# Reshaping a minibinder for a Pontibacter DUF6252 protein

The surface this binder covers is mostly beta strand, with exposed tyrosines and aliphatic side chains bordered by loops and several glutamates. It belongs to a DUF6252 family protein from Pontibacter, and the binder is an 87-residue helical miniprotein. All structures and outcomes here come from computational prediction rather than measurement.

Target sequence: MLPQPPGALAFQFSPDAWAAAPDEFVSVKKNGLAWAGVPEMHLNKATSTLTLLGIANRPADEEVLVLKLKFEGPGTYSLTKQQAYYYTTAGGHELTSAYELASCAAGVLEISGYDPAEMLLEGSFRVVLTKEQGGPETNAEAVTFTEGRFRGRVAI

Starting binder: SRNVIKNGRISPEDFVELLEESVEKGRTKPYNVFMFARMLKKFMPPENLEEVLEKVRATGNKKVIEFAKKVFEELELYELVEKYLGQ

Co-folded model of the target and the binder:
Amino acid sequence: MLPQPPGALAFQFSPDAWAAAPDEFVSVKKNGLAWAGVPEMHLNKATSTLTLLGIANRPADEEVLVLKLKFEGPGTYSLTKQQAYYYTTAGGHELTSAYELASCAAGVLEISGYDPAEMLLEGSFRVVLTKEQGGPETNAEAVTFTEGRFRGRVAI
Amino acid sequence: SRNVIKNGRISPEDFVELLEESVEKGRTKPYNVFMFARMLKKFMPPENLEEVLEKVRATGNKKVIEFAKKVFEELELYELVEKYLGQ
């Protein structure tokens, strides 16, 4: 296998979820209840796309919050369609729910802290996601993430 | 649901079948790419990645090949993608 550039979502066989570093987190209220995820952040330098994942991980099942934006440093970002998703899986492979920003709904993310020496980002977010058309049938029509906070190191 | 995870691993054959199924169901959005990329990270030993790409190519299905390219590119496996799925 050829070497891959460091700092990306480079392939790394990882059968178990990894723990967040002590100073990294994703914390939010999901439909009013506390929800925490392990952050994974990646900056694609070719497109300037920052992807933030919040992962609540189990051996076979996952809950994944995905937030995407064109990175322009600290500031406030309006998120639109294709920039926010939430999905769950069972058995390691089966998509069991999927939610996305509706065209009429907005999300917001603020990057309030940026340490370029460590590539550490910090901020807040709020998104309201609705059941994806063509996705799995679910009982909930929407998933609302409020009072979101994050801190994590960006892989490049 | 079928049991494709055996001893914490998924076979190349089963993984490609899941890719085909996702494409057939129209589930090829960015989050679907993330889901499959994470599936590789969790369940696909690195020594099997080339076999996955060989089987993807063997499908002859442009939509499956395009989706697989995005999945492997999400993991920045660009040289493997070029080797097996490039023109």

Every substitution is in the binder, and each mutant is built on the running best, initially the starting design.

## Mutant 1: K41V

The K41V variant's engagement with the target likely fades. Lys41, in the binder's second helix, touches target Phe11, forms a salt bridge with Glu40 and shares a backbone hydrogen bond with Ser14. The short, uncharged valine keeps no steady contact, which plausibly explains the decline in this setting.

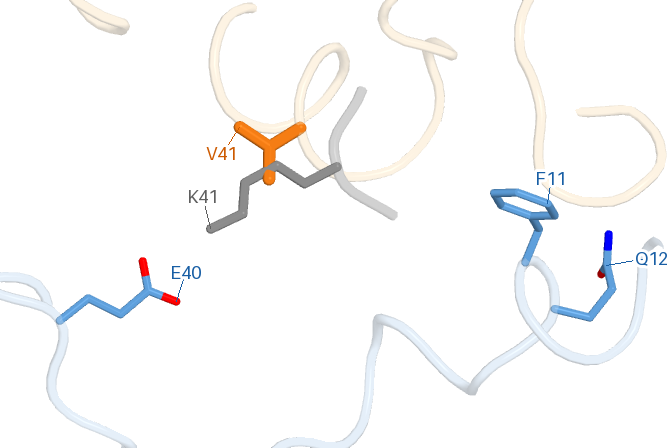
K41V beside target Phe11, Gln12 and Glu40, with the old side chain gray, the new one orange and target residues blue. The close-ups each come from a single predicted structure, whose polar contacts are dashed; the text counts only contacts that most of the models share.

## Mutant 2: I5L/Y31W/K41E

I5L/Y31W/K41E likely makes a far looser binder than the running best. The mutant cannot be placed reliably on the target. Binder Ile5 only grazes the surface, but Tyr31 nestles among target Tyr85, Tyr87, Leu95 and Ala98 and hydrogen-bonds to Glu132. Tryptophan may crowd that site, and glutamate at 41 could repel target Glu40.

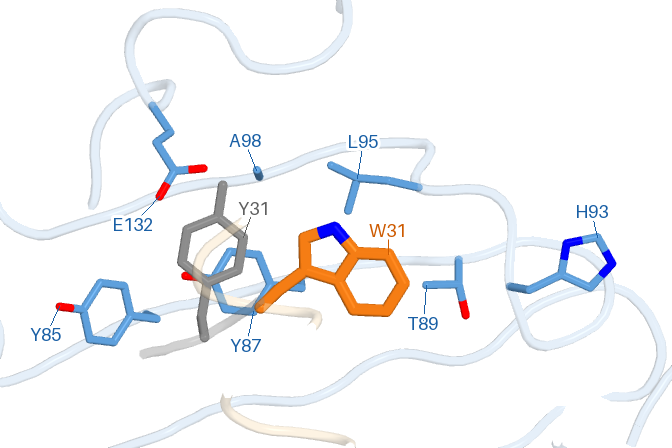
Y31W among target Tyr85, Tyr87, Leu95, Ala98 and Glu132.

## Mutant 3: R38G/K41V/L77I

Against the target, R38G/K41V/L77I is predicted to perform far worse than the running best. Binder Arg38, in helix 2, pairs with target Glu40 and Glu62 and rests on Ile55. Glycine offers none of this and tends to destabilize helices. The binder shifts, with Val41 touching target Phe11 and loop residue 77 trading Phe11 for Pro5. Losing the arginine is a reasonable suspect, though it isn't isolated.

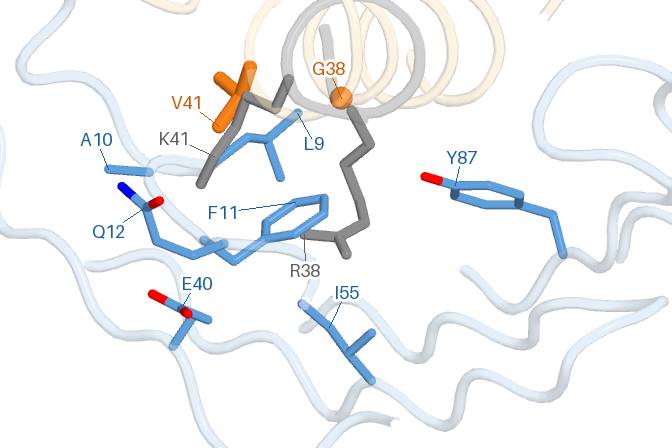
R38G and K41V near target Phe11, Glu40 and Ile55.

## Mutant 4: M39R/K41Y/Y78E

The M39R/K41Y/Y78E variant's engagement likely fades sharply, and no dependable binding arrangement emerges. Arginine puts a charge where binder Met39 lies against target His93, while tyrosine at 41 cannot form the salt bridge to target Glu40. Binder Tyr78, in helix 5, has no steady contact to lose. Any of the three could contribute.

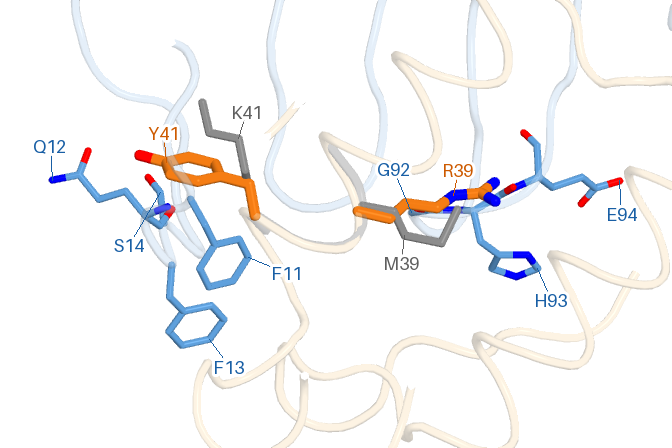
M39R and K41Y, laid onto the earlier design's pose, near target Phe11, Ser14 and His93.

## Mutant 5: R27Y/K29Q/P46D

R27Y/K29Q/P46D likely loosens binding relative to the running best. Neutral glutamine drops the salt bridges from binder loop residue Lys29 to target Glu100 and Glu132, a possible cause. Nearby, Tyr27 settles against target Gly135. In helix 3, Asp46 keeps proline's contact with target Phe11 and swaps packing on Phe13 for a hydrogen bond to its backbone.

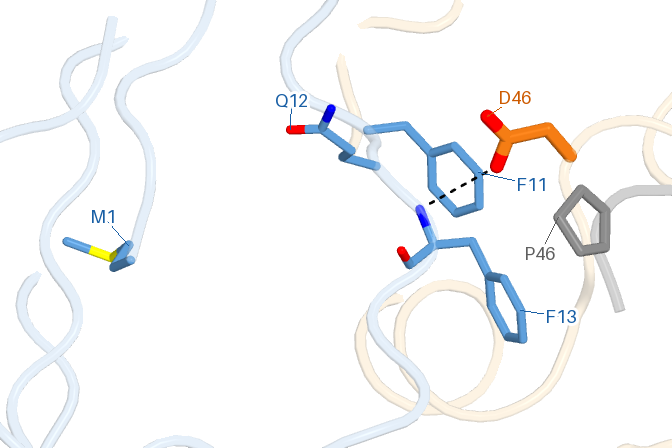
P46D beside target Phe11, Gln12 and Phe13.

## Mutant 6: R38K/M44R/L49F

R38K/M44R/L49F is predicted to perform far worse than the running best, and its placement is uncertain. Lysine keeps the charge at binder position 38 but may not span target Glu40 and Glu62 as arginine does. The other substitutions add charge and bulk near target Phe11, which binder Met44 brushes and Leu49 touches, so the cause stays open.

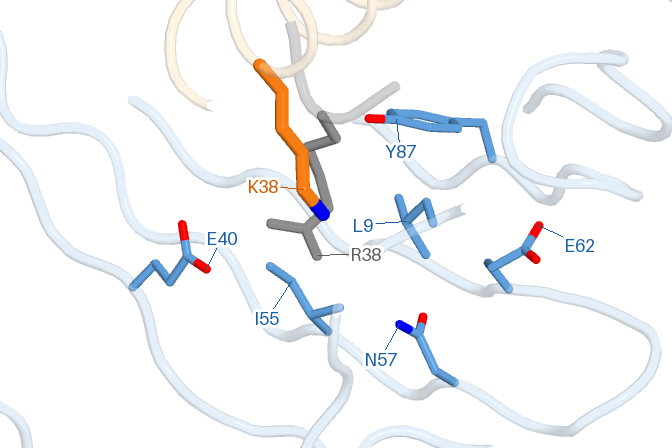
R38K near target Glu40, Ile55 and Glu62.

## Mutant 7: E76Q

The E76Q variant's engagement with the target likely intensifies. This binder loop residue goes from hydrogen-bonding with target His42 to resting against it. Elsewhere, binder Phe34 leaves target Thr51 for Tyr85 and Tyr87, adding a hydrogen bond from its backbone to Tyr87. Removing a negative charge near an acidic surface may let the binder seat better. E76Q is carried forward.

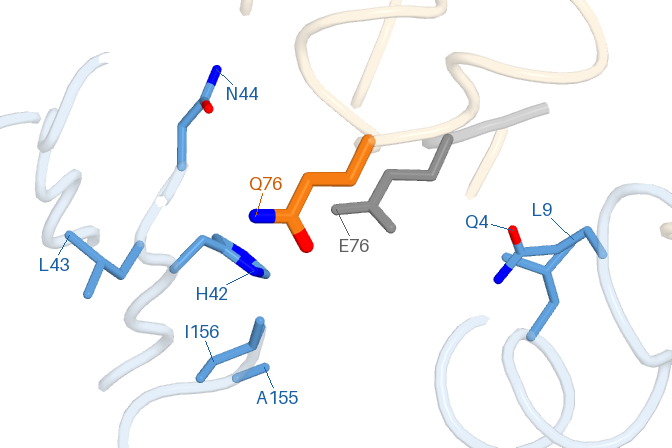
E76Q near target His42, Leu43 and Asn44.

## Mutant 8: K41V with Gln76 in place

K41V likely makes a looser binder than the new running best. Here binder Lys41 touches target Gln12 and pairs with Glu40, whereas valine merely grazes Phe13. Binder Phe34 also loses its contacts with target Tyr85 and Tyr87. Again, valine seems to gain too little to repay the lost salt bridge.

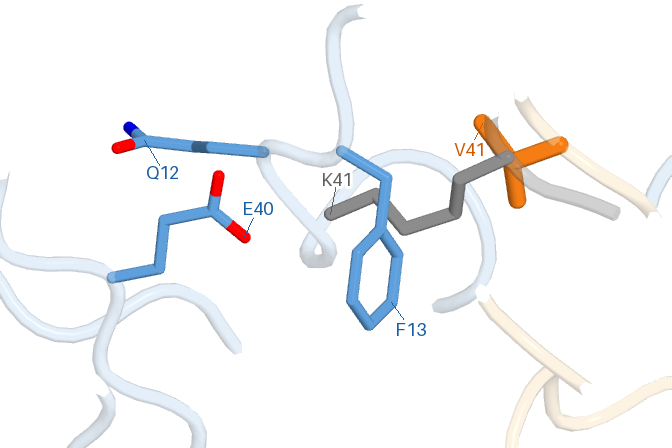
K41V near target Gln12, Phe13 and Glu40.

## Mutant 9: I5L/Y31F/P46Y

Against the target, I5L/Y31F/P46Y is expected to fare far worse than the running best. Binder Phe31 lacks the hydroxyl for hydrogen-bonding to target Glu132 and also loses Tyr87. Leu5 only skims target Gly92, where isoleucine sits snugly, and bulky Tyr46 trades target Phe13 for Pro5 and Phe11. With all three sites disturbed, none can be singled out.

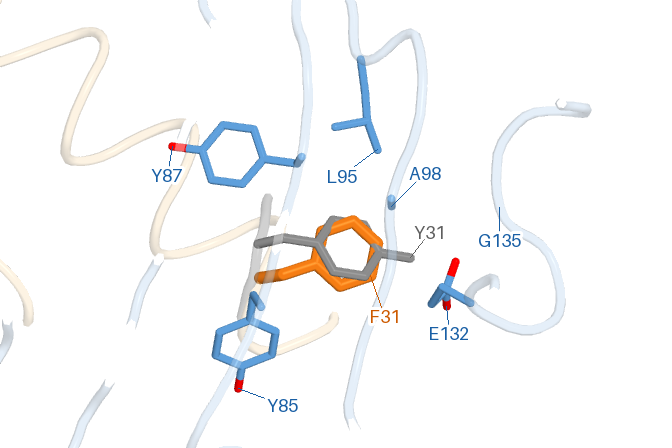
Y31F among target Tyr85, Tyr87, Leu95, Ala98 and Glu132.

## Mutant 10: T59S

The T59S variant's engagement likely remains steady. Neither threonine nor serine at this site in binder helix 3 makes lasting contact with the target, so removing a methyl group presumably matters little. The running best keeps threonine.

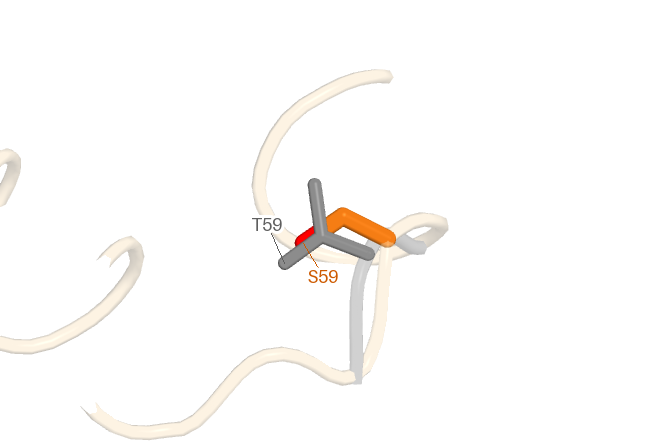
T59S, with no target residue close enough to be drawn.

## Mutant 11: F34M/K41V/F43W

F34M/K41V/F43W likely makes a far tighter binder than the running best. All three sit in helix 2. Flexible Met34 keeps phenylalanine's packing against target Val66, Tyr85 and Tyr87 and adds Leu53, while giving up Lys68 and the backbone hydrogen bond. The larger ring of Trp43 covers target Pro59 as well as Gly92. Val41 has no salt bridge, but now touches target Phe11 and Gln12 and makes a backbone hydrogen bond with Ser14.

Because K41V alone is unfavorable, its partners may change the fit enough to accommodate it, although their separate contributions are unknown. All three are carried forward with E76Q.

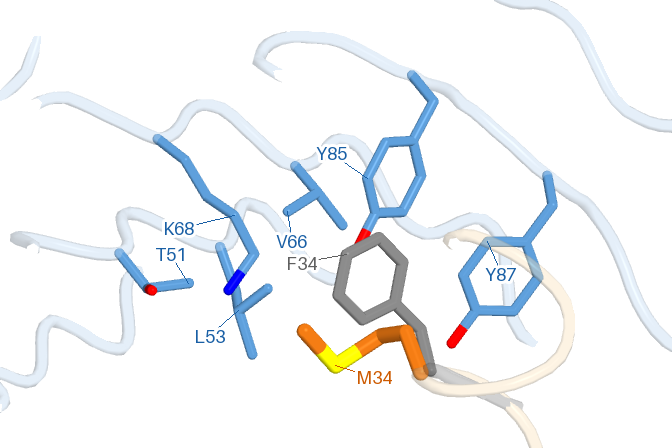
F34M among target Leu53, Val66, Lys68, Tyr85 and Tyr87.

## Mutant 12: E74Y

E74Y is predicted to perform worse than the running best. Glu74, in binder helix 4, forms a salt bridge with target Lys68, while tyrosine leans on His42 instead. Binder Pro30 and Met34 also lose target Tyr85. The charge pair may help hold helix 2 in position.

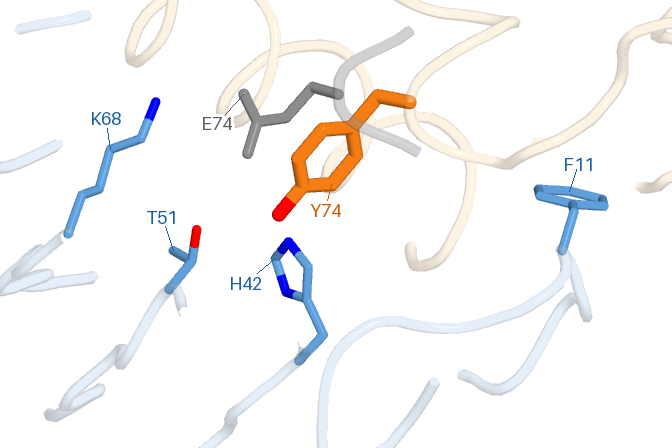
E74Y near target His42, Thr51 and Lys68.

## Mutant 13: L40H/L77F/E79K

The L40H/L77F/E79K variant's engagement likely drops steeply, with no trustworthy placement on the target. Binder Leu40 and Glu79 only brush target Phe13 and Pro3 respectively, and Leu77 has no steady partner, so the contacts don't explain this. A polar histidine in helix 2 might disturb the binder's own fold.

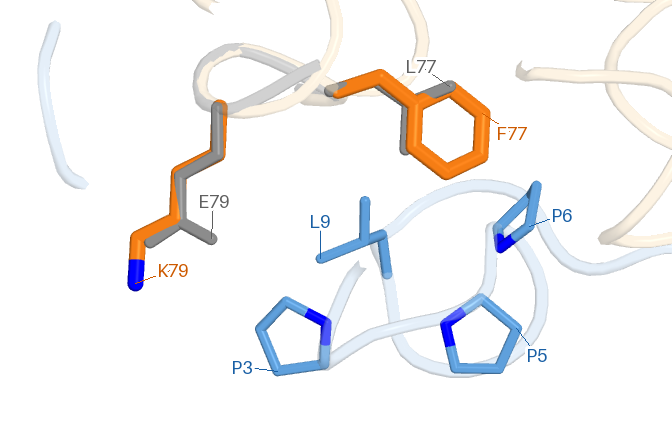
L77F and E79K, laid onto the earlier design's pose, near target Pro3, Pro5, Pro6 and Leu9.

## Mutant 14: S1T/K42G/E50Q

S1T/K42G/E50Q likely leaves the binder neither tighter nor looser than the running best. Glycine erases binder Lys42's salt bridge to target Glu62 and its contacts with Pro59. Thr1, like serine, hardly reaches target Glu94, while Gln50 gains Leu2. Binder Arg38 rearranges, releasing target Glu62 and picking up Leu53 and Arg58. Either these gains compensate or the Glu62 pairings matter little. The running best stays.

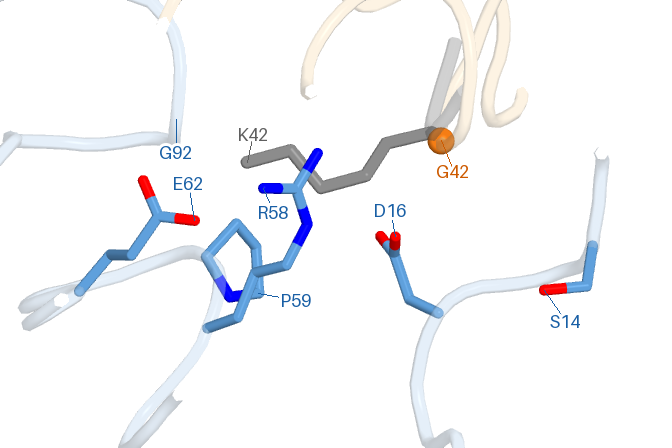
K42G near target Arg58, Pro59 and Glu62.

## Mutant 15: S1N/P30S/L77E

Against the target, S1N/P30S/L77E is predicted to perform far worse than the running best. The binder adopts a different pose, with Asn1 against target His93. Pro30, at the start of helix 2, rests on target Gln82 and Tyr85, whereas serine holds no contact. Losing that rigid, nonpolar ring may matter, but so may the new charge at binder position 77, which stays out of steady contact.

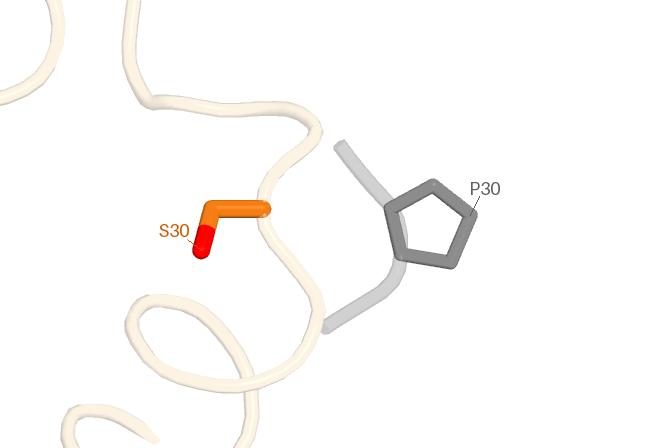
P30S, with the old binder laid onto the new pose and no target residue close enough to be drawn.

## What this target wants from a binder

The overall best is F34M/K41V/F43W/E76Q, with a confidently modelled interface and predicted binding far better than the start's.

Final binder: SRNVIKNGRISPEDFVELLEESVEKGRTKPYNVMMFARMLVKWMPPENLEEVLEKVRATGNKKVIEFAKKVFEELQLYELVEKYLGQ

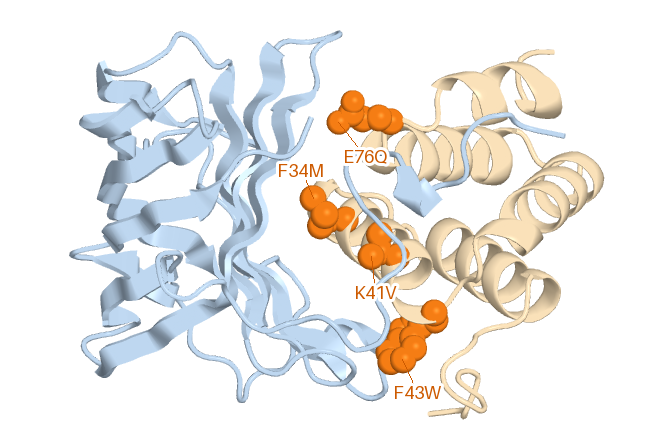
The final complex, with the target pale blue, the binder pale orange and side chains that differ from the start as orange spheres.

The predictions favor an interface carried by binder helix 2. Its Pro30, Tyr31, Met34 and Met35 supply nonpolar surface for the target patch around Tyr85, Tyr87 and Leu95, and Met39 covers target His93. The preferred combination has flexible methionine at 34, valine at 41 by target Phe11, and broad tryptophan at 43 over target Pro59 and Gly92.

Around that core, they favor complementary charges: binder Arg38 facing target Glu40, Lys29 facing Glu100, and Glu74 facing Lys68. Neutral glutamine is preferred to glutamate at binder position 76, while Lys42 and Thr59 appear more tolerant.

The clearest things to avoid are K41V without its partners and tyrosine in place of Glu74. Replacing binder Lys29, Pro30, Tyr31, Arg38 or Met39 also looks risky, though those positions were only ever changed alongside others.